# Side-chain chemistry at a minibinder interface with an Enterobacterales inclusion body protein

This site on the inclusion body protein from Enterobacterales poses a problem of mixed chemistry. Its strands present aromatic and aliphatic side chains, while acidic and basic residues lie among them and in the adjoining loops. A binder has to cover nonpolar surface while leaving the nearby charges either solvated or suitably paired.

Target sequence: MSNQETTSSANNNSNPKIIRSEAWSEYKPQTVIRIFVDTASVSANAGTSVINKGVYMIDNRGNLGSAGQGGLDPNTHVRLRDFVGFYIDPIDTTLGDIVSIEGFQVLSGDIFGSDGFPIKVENVHPNFWVGQVINNSNSTYRIKCKLVTGGLRARTIYFQWDPHFTVVV

Starting minibinder, 73 residues: MTNEEYLKKVKFRALQLFDMLADNQSPEAIRKKRQLRTLLRKVDDALENDIPAEKGLGMTEEEVKAFFEKIAQ

The two are predicted to dock like this:
Amino acid sequence: MSNQETTSSANNNSNPKIIRSEAWSEYKPQTVIRIFVDTASVSANAGTSVINKGVYMIDNRGNLGSAGQGGLDPNTHVRLRDFVGFYIDPIDTTLGDIVSIEGFQVLSGDIFGSDGFPIKVENVHPNFWVGQVINNSNSTYRIKCKLVTGGLRARTIYFQWDPHFTVVV
Amino acid sequence: MTNEEYLKKVKFRALQLFDMLADNQSPEAIRKKRQLRTLLRKVDDALENDIPAEKGLGMTEEEVKAFFEKIAQ
């Protein structure tokens, strides 16, 4: 009968500046995932088949056993029925580069299911996405992203990585 | 702890501190974020090229700890 964690305050002070918006407060995630992108590094390595650096993914669930923080292969631990917020930002906001999540692809498992699948929250740029954990399983998702570089000759670069999720009951 | 494991820990701590400062616009926070970005780049270069942490970062473990304490204050 203990189910009450859902109303905890949003991490407004910890939200990335670019996607921080009080308007999304009705989607108050318990699990918060931050994705920082070194856009200079990603841009410099455009044309290679594999992105192996320049994306840093961390979460607030060390208390549940999350592992691999800061890398491309993290395992974020979540609770059933958590709202999971995804924030993406350039690590250097002075370059005029814009990063955004374009979508999620299920590779195995599906903790979000069709009813909890991550959606983009409007009025945030770059995007902020929220999903809800519906299914008790382990999963791997492909997070698909886009970088549009600043400057006179903007380049569009697509990149992705495959993080893991574990539901803790 | 292996060199790789240590560098990954330094990376995670740097990112945690960066996140704590992300929305802070003070000149001091901007300077700290710049220092953290430089450290993250050094960590990635050391990981990519298998460089011992002290050499790659230009700091001993004790100096890294002191650096993080200073950023966090």
């Amino acid at each position: 009968m203990s189910n009450q964690e859902t109303t905890s305050s949003a991490n407004n002070n910890s939200n990335p500046k670019i996607i921080r918006s009080e308007a999304w407060s009705e989607y108050k995630p318990q699990t918060v995932i931050r994705i920082f992108v070194d856009t200079a590094s990603v841009s410099a390595n455009a044309g290679t088949s594999v992105i192996n650096k320049g994306v840093y993914m961390i979460d607030n669930r060390g208390n549940l056993g999350s592992a691999g923080q800061g890398g491309l292969d993290p395992n974020t631990h979540v609770r059933l029925r958590d709202f999971v917020g995804f924030y993406i930002d350039p690590i250097d906001t002075t370059l005029g580069d814009i990063v955004s999540i374009e979508g999620f692809q299920v590779l195995s498992g599906d903790i979000f299911g069709s009813d909890g699948f991550p959606i983009k929250v409007e009025n945030v740029h770059p995007n902020f996405w929220v999903g809800q954990v519906i299914n008790n399983s382990n999963s791997t998702y492909r997070i698909k992203c886009k970088l549009v570089t600043g400057g006179l000759r903007a380049r569009t670069i697509y990149f992705q990585w495959d993080p893991h999720f574990t539901v803790v009951v | 702890m292996t060199n790789e494991e240590y560098l990954k820990k330094v990376k995670f701590r740097a990112l945690q501190l960066f996140d704590m400062l992300a929305d802070n616009q003070s000149p001091e926070a901007i300077r700290k974020k710049r220092q953290l970005r430089t450290l993250l780049r050094k960590v990635d270069d050391a990981l990519e090229n298998d460089i011992p942490a002290e050499k790659g970062l230009g700091m001993t473990e004790e100096e890294v700890k002191a650096f993080f304490e200073k950023i966090a204050q």

All structures and binding effects described here are predicted by computation, and none is measured experimentally. Each trial is compared with the parent sequence, meaning the best design up to that point. Edits always refer to binder residues.

The starting binder meets the target with two helices. On helix 1, Lys11, Phe12, Leu15 and Phe18 cover a patch that includes target Phe36, Tyr56, Ile58 and Ile91, and binder Asp19 pairs with target Arg34. From helix 2, Arg37, Asp44 and Glu48 reach target Asp92, Tyr56 and Lys53, respectively.

## 1. Lys11Gln and Ala22Phe

Together, Lys11Gln and Ala22Phe greatly increase predicted affinity. On helix 1, position 11 exchanges a lysine lying against target Tyr56 for a neutral glutamine against target Gly70. Where the alanine has no steady partner, the phenylalanine reaches target Phe36, Asp89 and Thr93. The binder also shifts, bringing its Asp44 near the like charge of target Asp38.

Removing a charge from the nonpolar patch and covering more surface could both help, but their contributions cannot be separated. Both edits are carried forward.

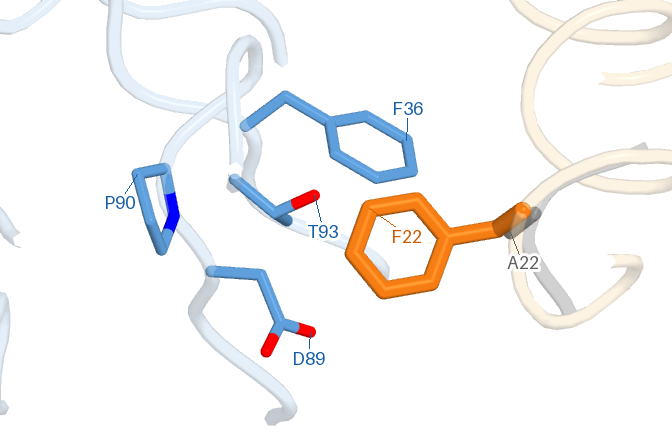
Ala22Phe is shown with the old side chain in gray, the new one in orange, and target Phe36, Asp89, Pro90 and Thr93 in blue. These views use one predicted model apiece and draw its polar contacts as dashes; the discussion ignores those that don't recur across predictions.

## 2. Phe18Gly

Predicted affinity decreases with Phe18Gly. The parent's ring extends from helix 1 onto target Phe36 and Ile91, whereas glycine holds no lasting contact. The binder repositions and picks up other interactions, including one between its Leu15 and target Phe36, but these apparently cannot replace the ring's hydrophobic packing. The binder keeps Phe18.

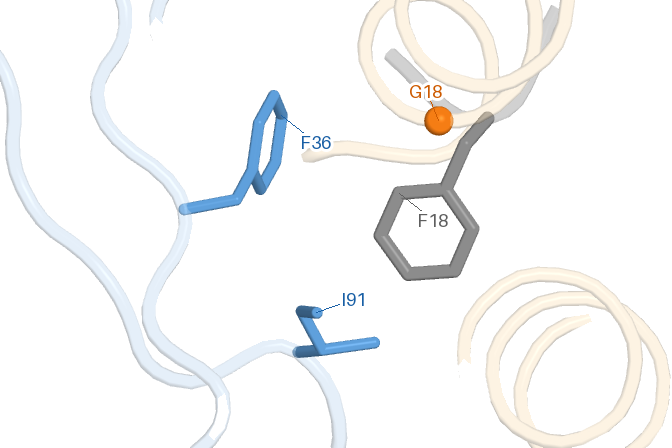
Phe18Gly is shown beside target Phe36 and Ile91.

## 3. Arg37His

Arg37His leaves predicted affinity essentially unchanged. This helix 2 arginine lies against target Ile91 and forms a salt bridge with target Asp92. In a shifted pose, histidine keeps the isoleucine contact and hydrogen-bonds to target Asp38 instead. One polar interaction may compensate for the other, and the parent sequence stands.

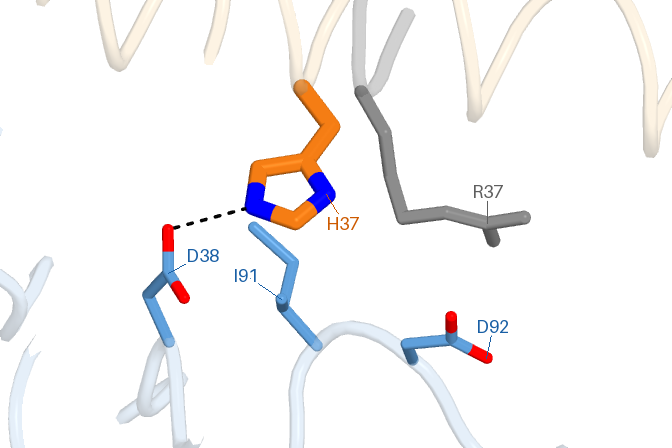
Arg37His is shown with target Asp38, Ile91 and Asp92.

## 4. Gln11Tyr and Phe22Arg

Combining Gln11Tyr with Phe22Arg causes a large decrease in predicted affinity. In the parent, the glutamine rests on target Gly70 and the phenylalanine on target Phe36, Asp89 and Thr93. The variant cannot be placed reliably, so its contacts are unknown. Tyrosine might crowd the target's glycine-rich loop, or arginine might be repelled by target Arg34. Neither edit is isolated, and neither is kept.

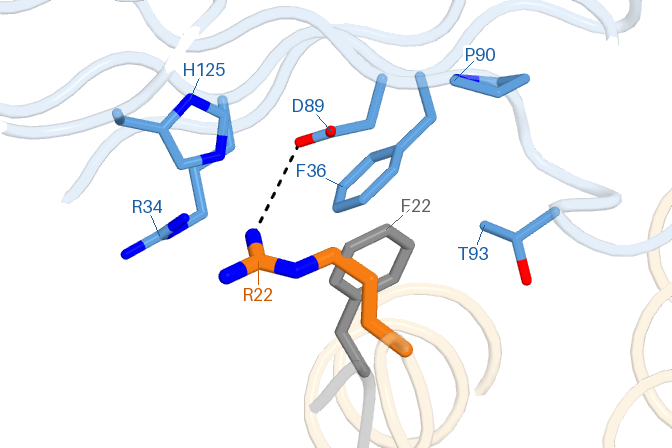
Phe22Arg is shown with target residues including Arg34, Phe36, Asp89 and Thr93.

## 5. Asp19Gly

Asp19Gly decreases predicted affinity. The helix 1 aspartate lies against target Arg34 and Phe36 and forms a salt bridge with the arginine, while glycine only grazes them. Losing these interactions with nothing in their place probably explains the decrease, and glycine may also make the helix less stable. The edit is dropped.

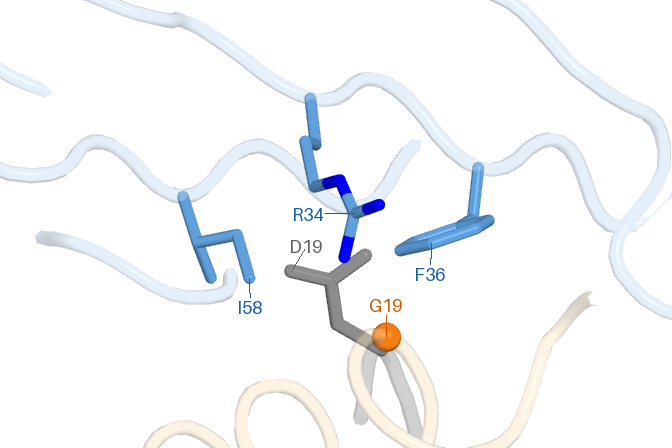
Asp19Gly is shown near target Arg34, Phe36 and Ile58.

## 6. Asp19Val

With Asp19Val, predicted affinity increases. Valine gives up the salt bridge to target Arg34 but still contacts target Phe36. As the binder shifts, its Gln11 gains a hydrogen bond to the backbone of target Gly71, its Leu15 reaches target Met57, and its Gln16 meets target Ile58. Binder Asp44 also moves away from target Asp38.

Read alongside the glycine result, this suggests that the salt bridge is dispensable if a side chain still covers the target's aromatic ring, a task better suited to a hydrocarbon than to a carboxylate. Asp19Val joins the parent sequence.

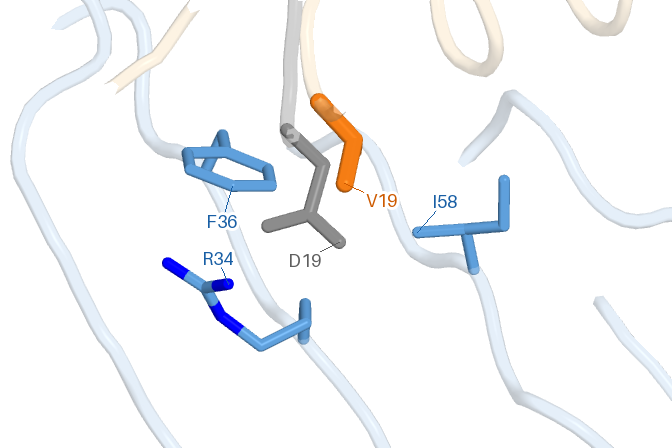
Asp19Val is shown near target Arg34, Phe36 and Ile58.

## 7. Phe12Tyr and Arg37His

Phe12Tyr with Arg37His has little effect on predicted affinity. On helix 1, tyrosine preserves the ring's contacts with target Ile58 and Gln69 and adds a hydrogen bond to the latter. Histidine again exchanges target Asp92 for Asp38. Since Arg37His alone is neutral in an earlier parent, the added hydroxyl seems to offer little, perhaps because its bond merely replaces one to water. Neither edit is adopted.

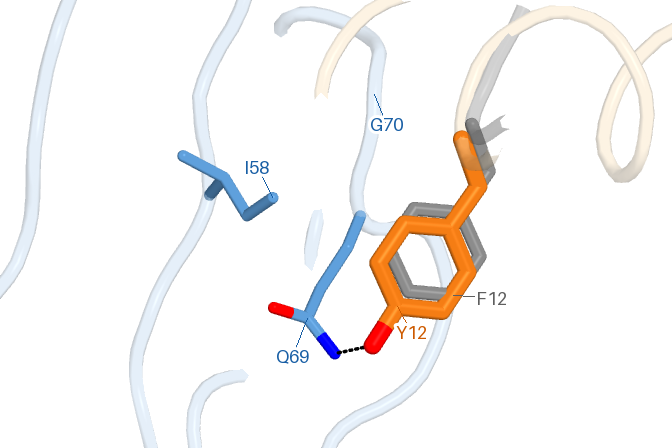
Phe12Tyr is shown with target Ile58, Gln69 and Gly70.

## 8. Arg37Lys

Predicted affinity holds steady with Arg37Lys. Like arginine, lysine lies against target Ile91 and pairs with target Asp92, and binder Arg41 now rests against target Asp38. Both basic residues offer an aliphatic stem and a positive tip, which probably makes them interchangeable here. The arginine stays.

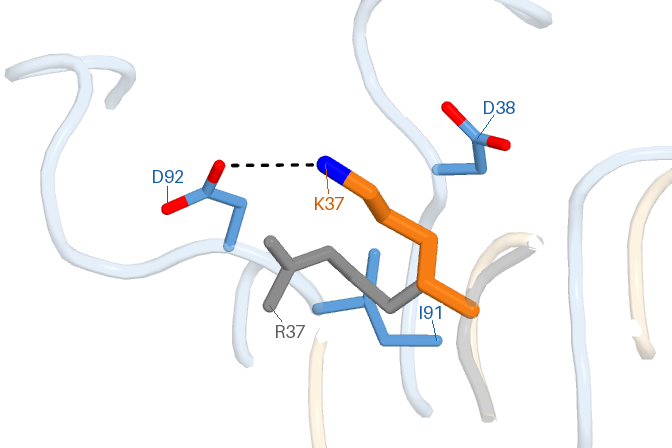
Arg37Lys is shown with target Asp38, Ile91 and Asp92, with the old binder superimposed on the new pose.

## 9. Leu15Lys

Leu15Lys sharply decreases predicted affinity. From helix 1, the leucine sits among target Phe36, Tyr56, Met57, Ile58 and Gly70, at the centre of the nonpolar patch. No dependable binding arrangement emerges for the lysine variant. A likely cause is the cost of stripping water from a charge where no acidic partner is available. The leucine is retained.

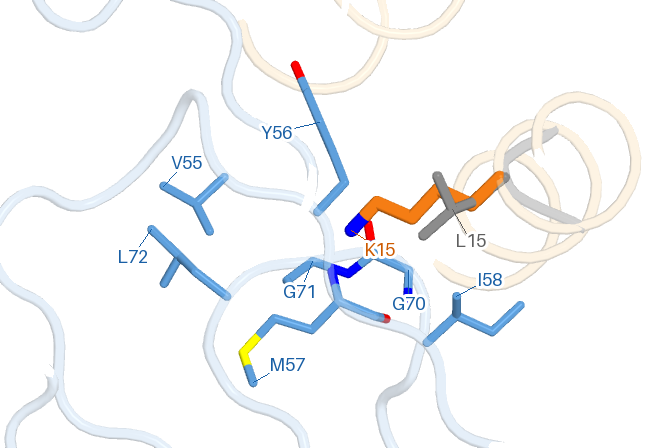
Leu15Lys is shown on the parent's pose, among target residues including Tyr56, Met57, Ile58 and Gly70.

## 10. Gln11Tyr and Leu40Met

When Gln11Tyr accompanies Leu40Met, predicted affinity decreases greatly. The parent's glutamine touches target Gly70 and hydrogen-bonds to the backbone of target Gly71, while its helix 2 leucine lies on target Tyr56. The variant's placement is too uncertain to assign contacts.

Both variants containing Gln11Tyr fare very poorly, suggesting that a bulky ring fits badly against this loop. Each carries a second edit, however, so the tyrosine's role remains an inference. The parent sequence is unchanged.

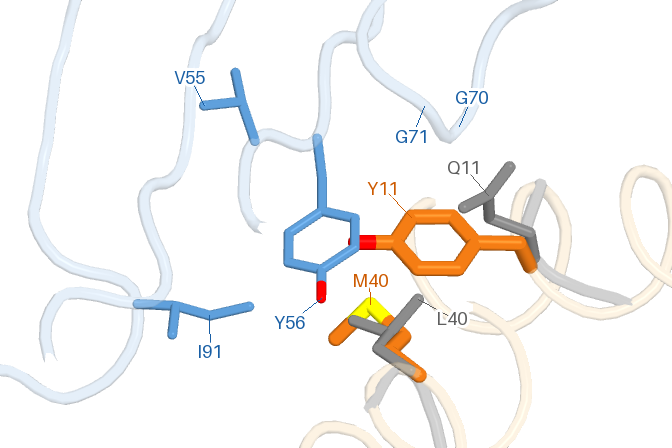
Gln11Tyr and Leu40Met are shown on the parent's pose, with target Val55, Tyr56, Gly70, Gly71 and Ile91.

## 11. Gln16Arg

Gln16Arg makes no appreciable difference to predicted affinity. Either side chain reaches from helix 1 to target Ile58. That contact plausibly depends on the methylene groups they share, leaving the polar tip free to vary. The edit is not carried forward.

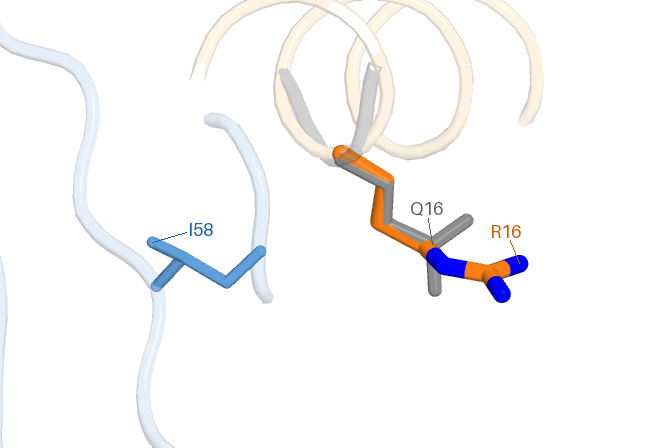
Gln16Arg is shown beside target Ile58.

## 12. Lys9Glu and Phe22Tyr

After Lys9Glu and Phe22Tyr, predicted affinity is about the same. Position 9 on helix 1 has no stable target contact with either charge. At binder position 22, tyrosine keeps the contact with target Phe36 but loses those with target Asp89 and Thr93, which therefore seem to contribute little. Both edits are set aside.

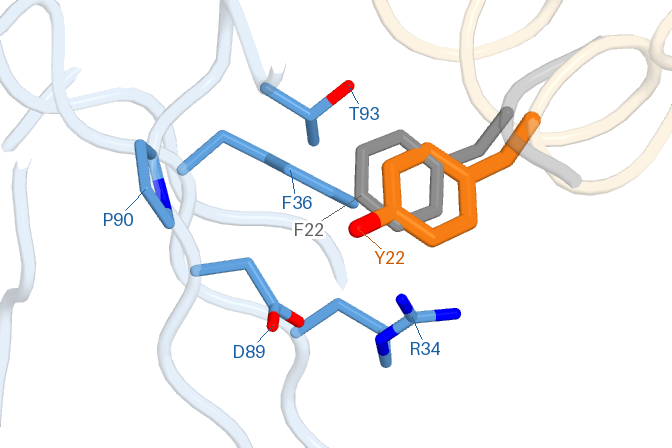
Phe22Tyr is shown with target Arg34, Phe36, Asp89, Pro90 and Thr93.

## 13. Phe22Glu and Arg41Met

The pair Phe22Glu and Arg41Met leaves predicted affinity roughly level. Glutamate still touches target Phe36 and gains a salt bridge to target Arg34, although it lies near the like charge of target Asp89. On helix 2, methionine loses the arginine's salt bridge to target Asp38 and only brushes that residue and target Tyr56.

Gains and losses may cancel, but in this combination binder position 22 evidently does not need a ring. The parent sequence stands.

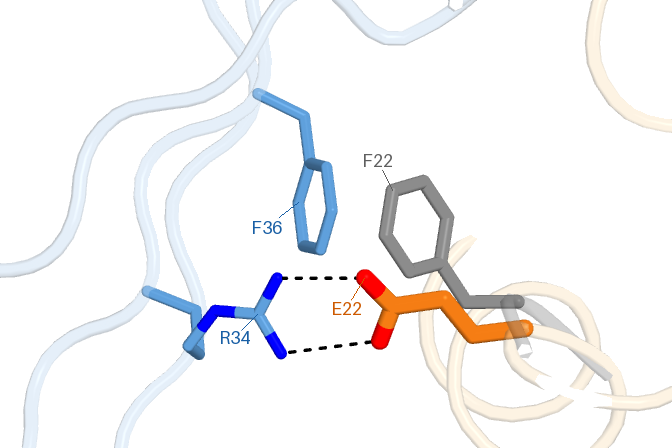
Phe22Glu is shown with target Arg34 and Phe36, with the old binder superimposed on the new pose.

## 14. Leu15Ala and Arg37His

Leu15Ala and Arg37His together scarcely alter predicted affinity. Alanine retains the contacts with target Ile58 and Gly70 but no longer reaches target Phe36, Tyr56 or Met57. Binder Val19 takes over from binder Gln16 against target Ile58, and the histidine again bonds to target Asp38.

The contacts do not readily explain why so much lost packing costs so little. The contrast with Leu15Lys suggests that this position tolerates a smaller side chain far better than a charged one. Neither edit is kept.

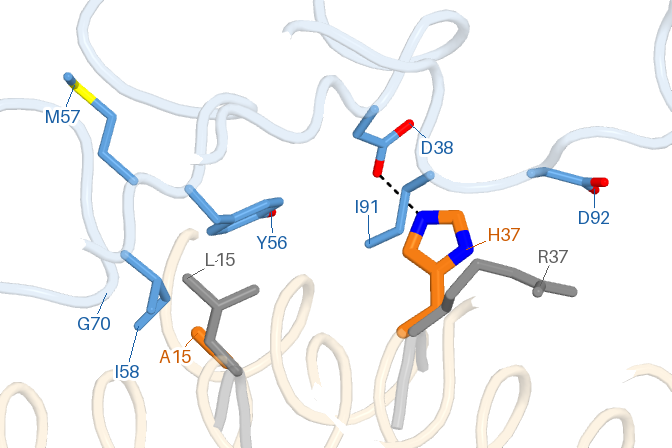
Leu15Ala and Arg37His are shown with target residues including Asp38, Tyr56, Ile58, Gly70 and Ile91.

## 15. Phe18Tyr

With Phe18Tyr, predicted affinity stays close to that of the parent sequence. Tyrosine loses the contact with target Phe36 but remains against target Ile91 and hydrogen-bonds to its backbone. Unlike glycine, it preserves a ring at this position, and the new bond may offset the lost packing. The phenylalanine remains.

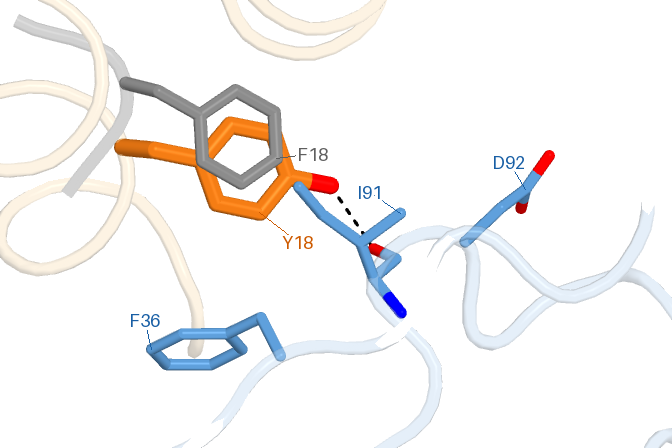
Phe18Tyr is shown with target Phe36, Ile91 and Asp92.

## 16. Leu40Arg and Glu48Arg

Leu40Arg combined with Glu48Arg produces a steep decrease in predicted affinity. Both lie on helix 2. At position 40, a leucine on target Tyr56 becomes a charged residue against target Tyr56 and Ile91. At position 48, a salt bridge to target Lys53 becomes an encounter between positive charges. Binder Arg37 also loses its packing against target Ile91 and Asp92, and binder Asp44 loses its hydrogen bond to the backbone of target Gly54.

Charge burial and repulsion are both plausible causes, and this trial cannot distinguish them. Both edits are discarded.

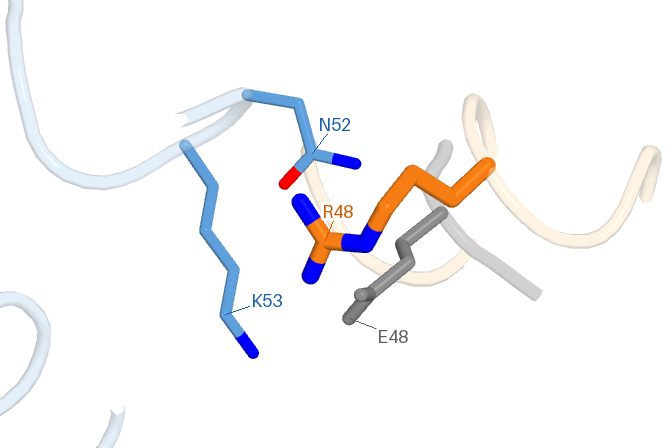
Glu48Arg is shown beside target Asn52 and Lys53.

## What the predictions favor

The best design overall is that of trial 6, which carries Lys11Gln, Asp19Val and Ala22Phe. Its interface is modelled with confidence, and its predicted affinity is far higher than that of the starting design.

Final sequence: MTNEEYLKKVQFRALQLFVMLFDNQSPEAIRKKRQLRTLLRKVDDALENDIPAEKGLGMTEEEVKAFFEKIAQ

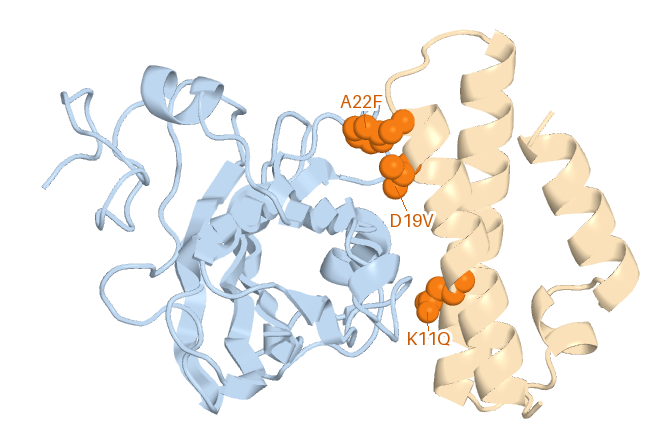
The final complex is shown with the target in pale blue, the binder in pale orange, and the side chains introduced by Lys11Gln, Asp19Val and Ala22Phe as orange spheres.

On binder helix 1, the predictions favor a largely nonpolar face over target Phe36, Tyr56, Ile58 and Ile91. That face does best with an aromatic ring at position 18, valine at 19, and a nonpolar residue at 15, where leucine serves and alanine appears tolerable. Glutamine at 11, against the target's glycine-rich loop, and phenylalanine at 22 are favored as a pair, although 22 accepts tyrosine or glutamate in the combinations tried. There is also latitude at binder positions 12 (phenylalanine or tyrosine) and 16 (glutamine or arginine).

On helix 2, the favored arrangement places binder Leu40 and Asp44 against target Tyr56, and binder Asp45 and Glu48 in salt bridges with target Lys53, although no trial isolates these residues. Binder position 37 can be arginine, lysine or histidine, each of which touches target Ile91 while engaging a nearby target aspartate.

The predictions disfavor glycine at binder positions 18 and 19 and lysine at 15. On the less direct evidence of paired edits, they also argue against tyrosine at 11 and against placing arginines at 40 and 48 together.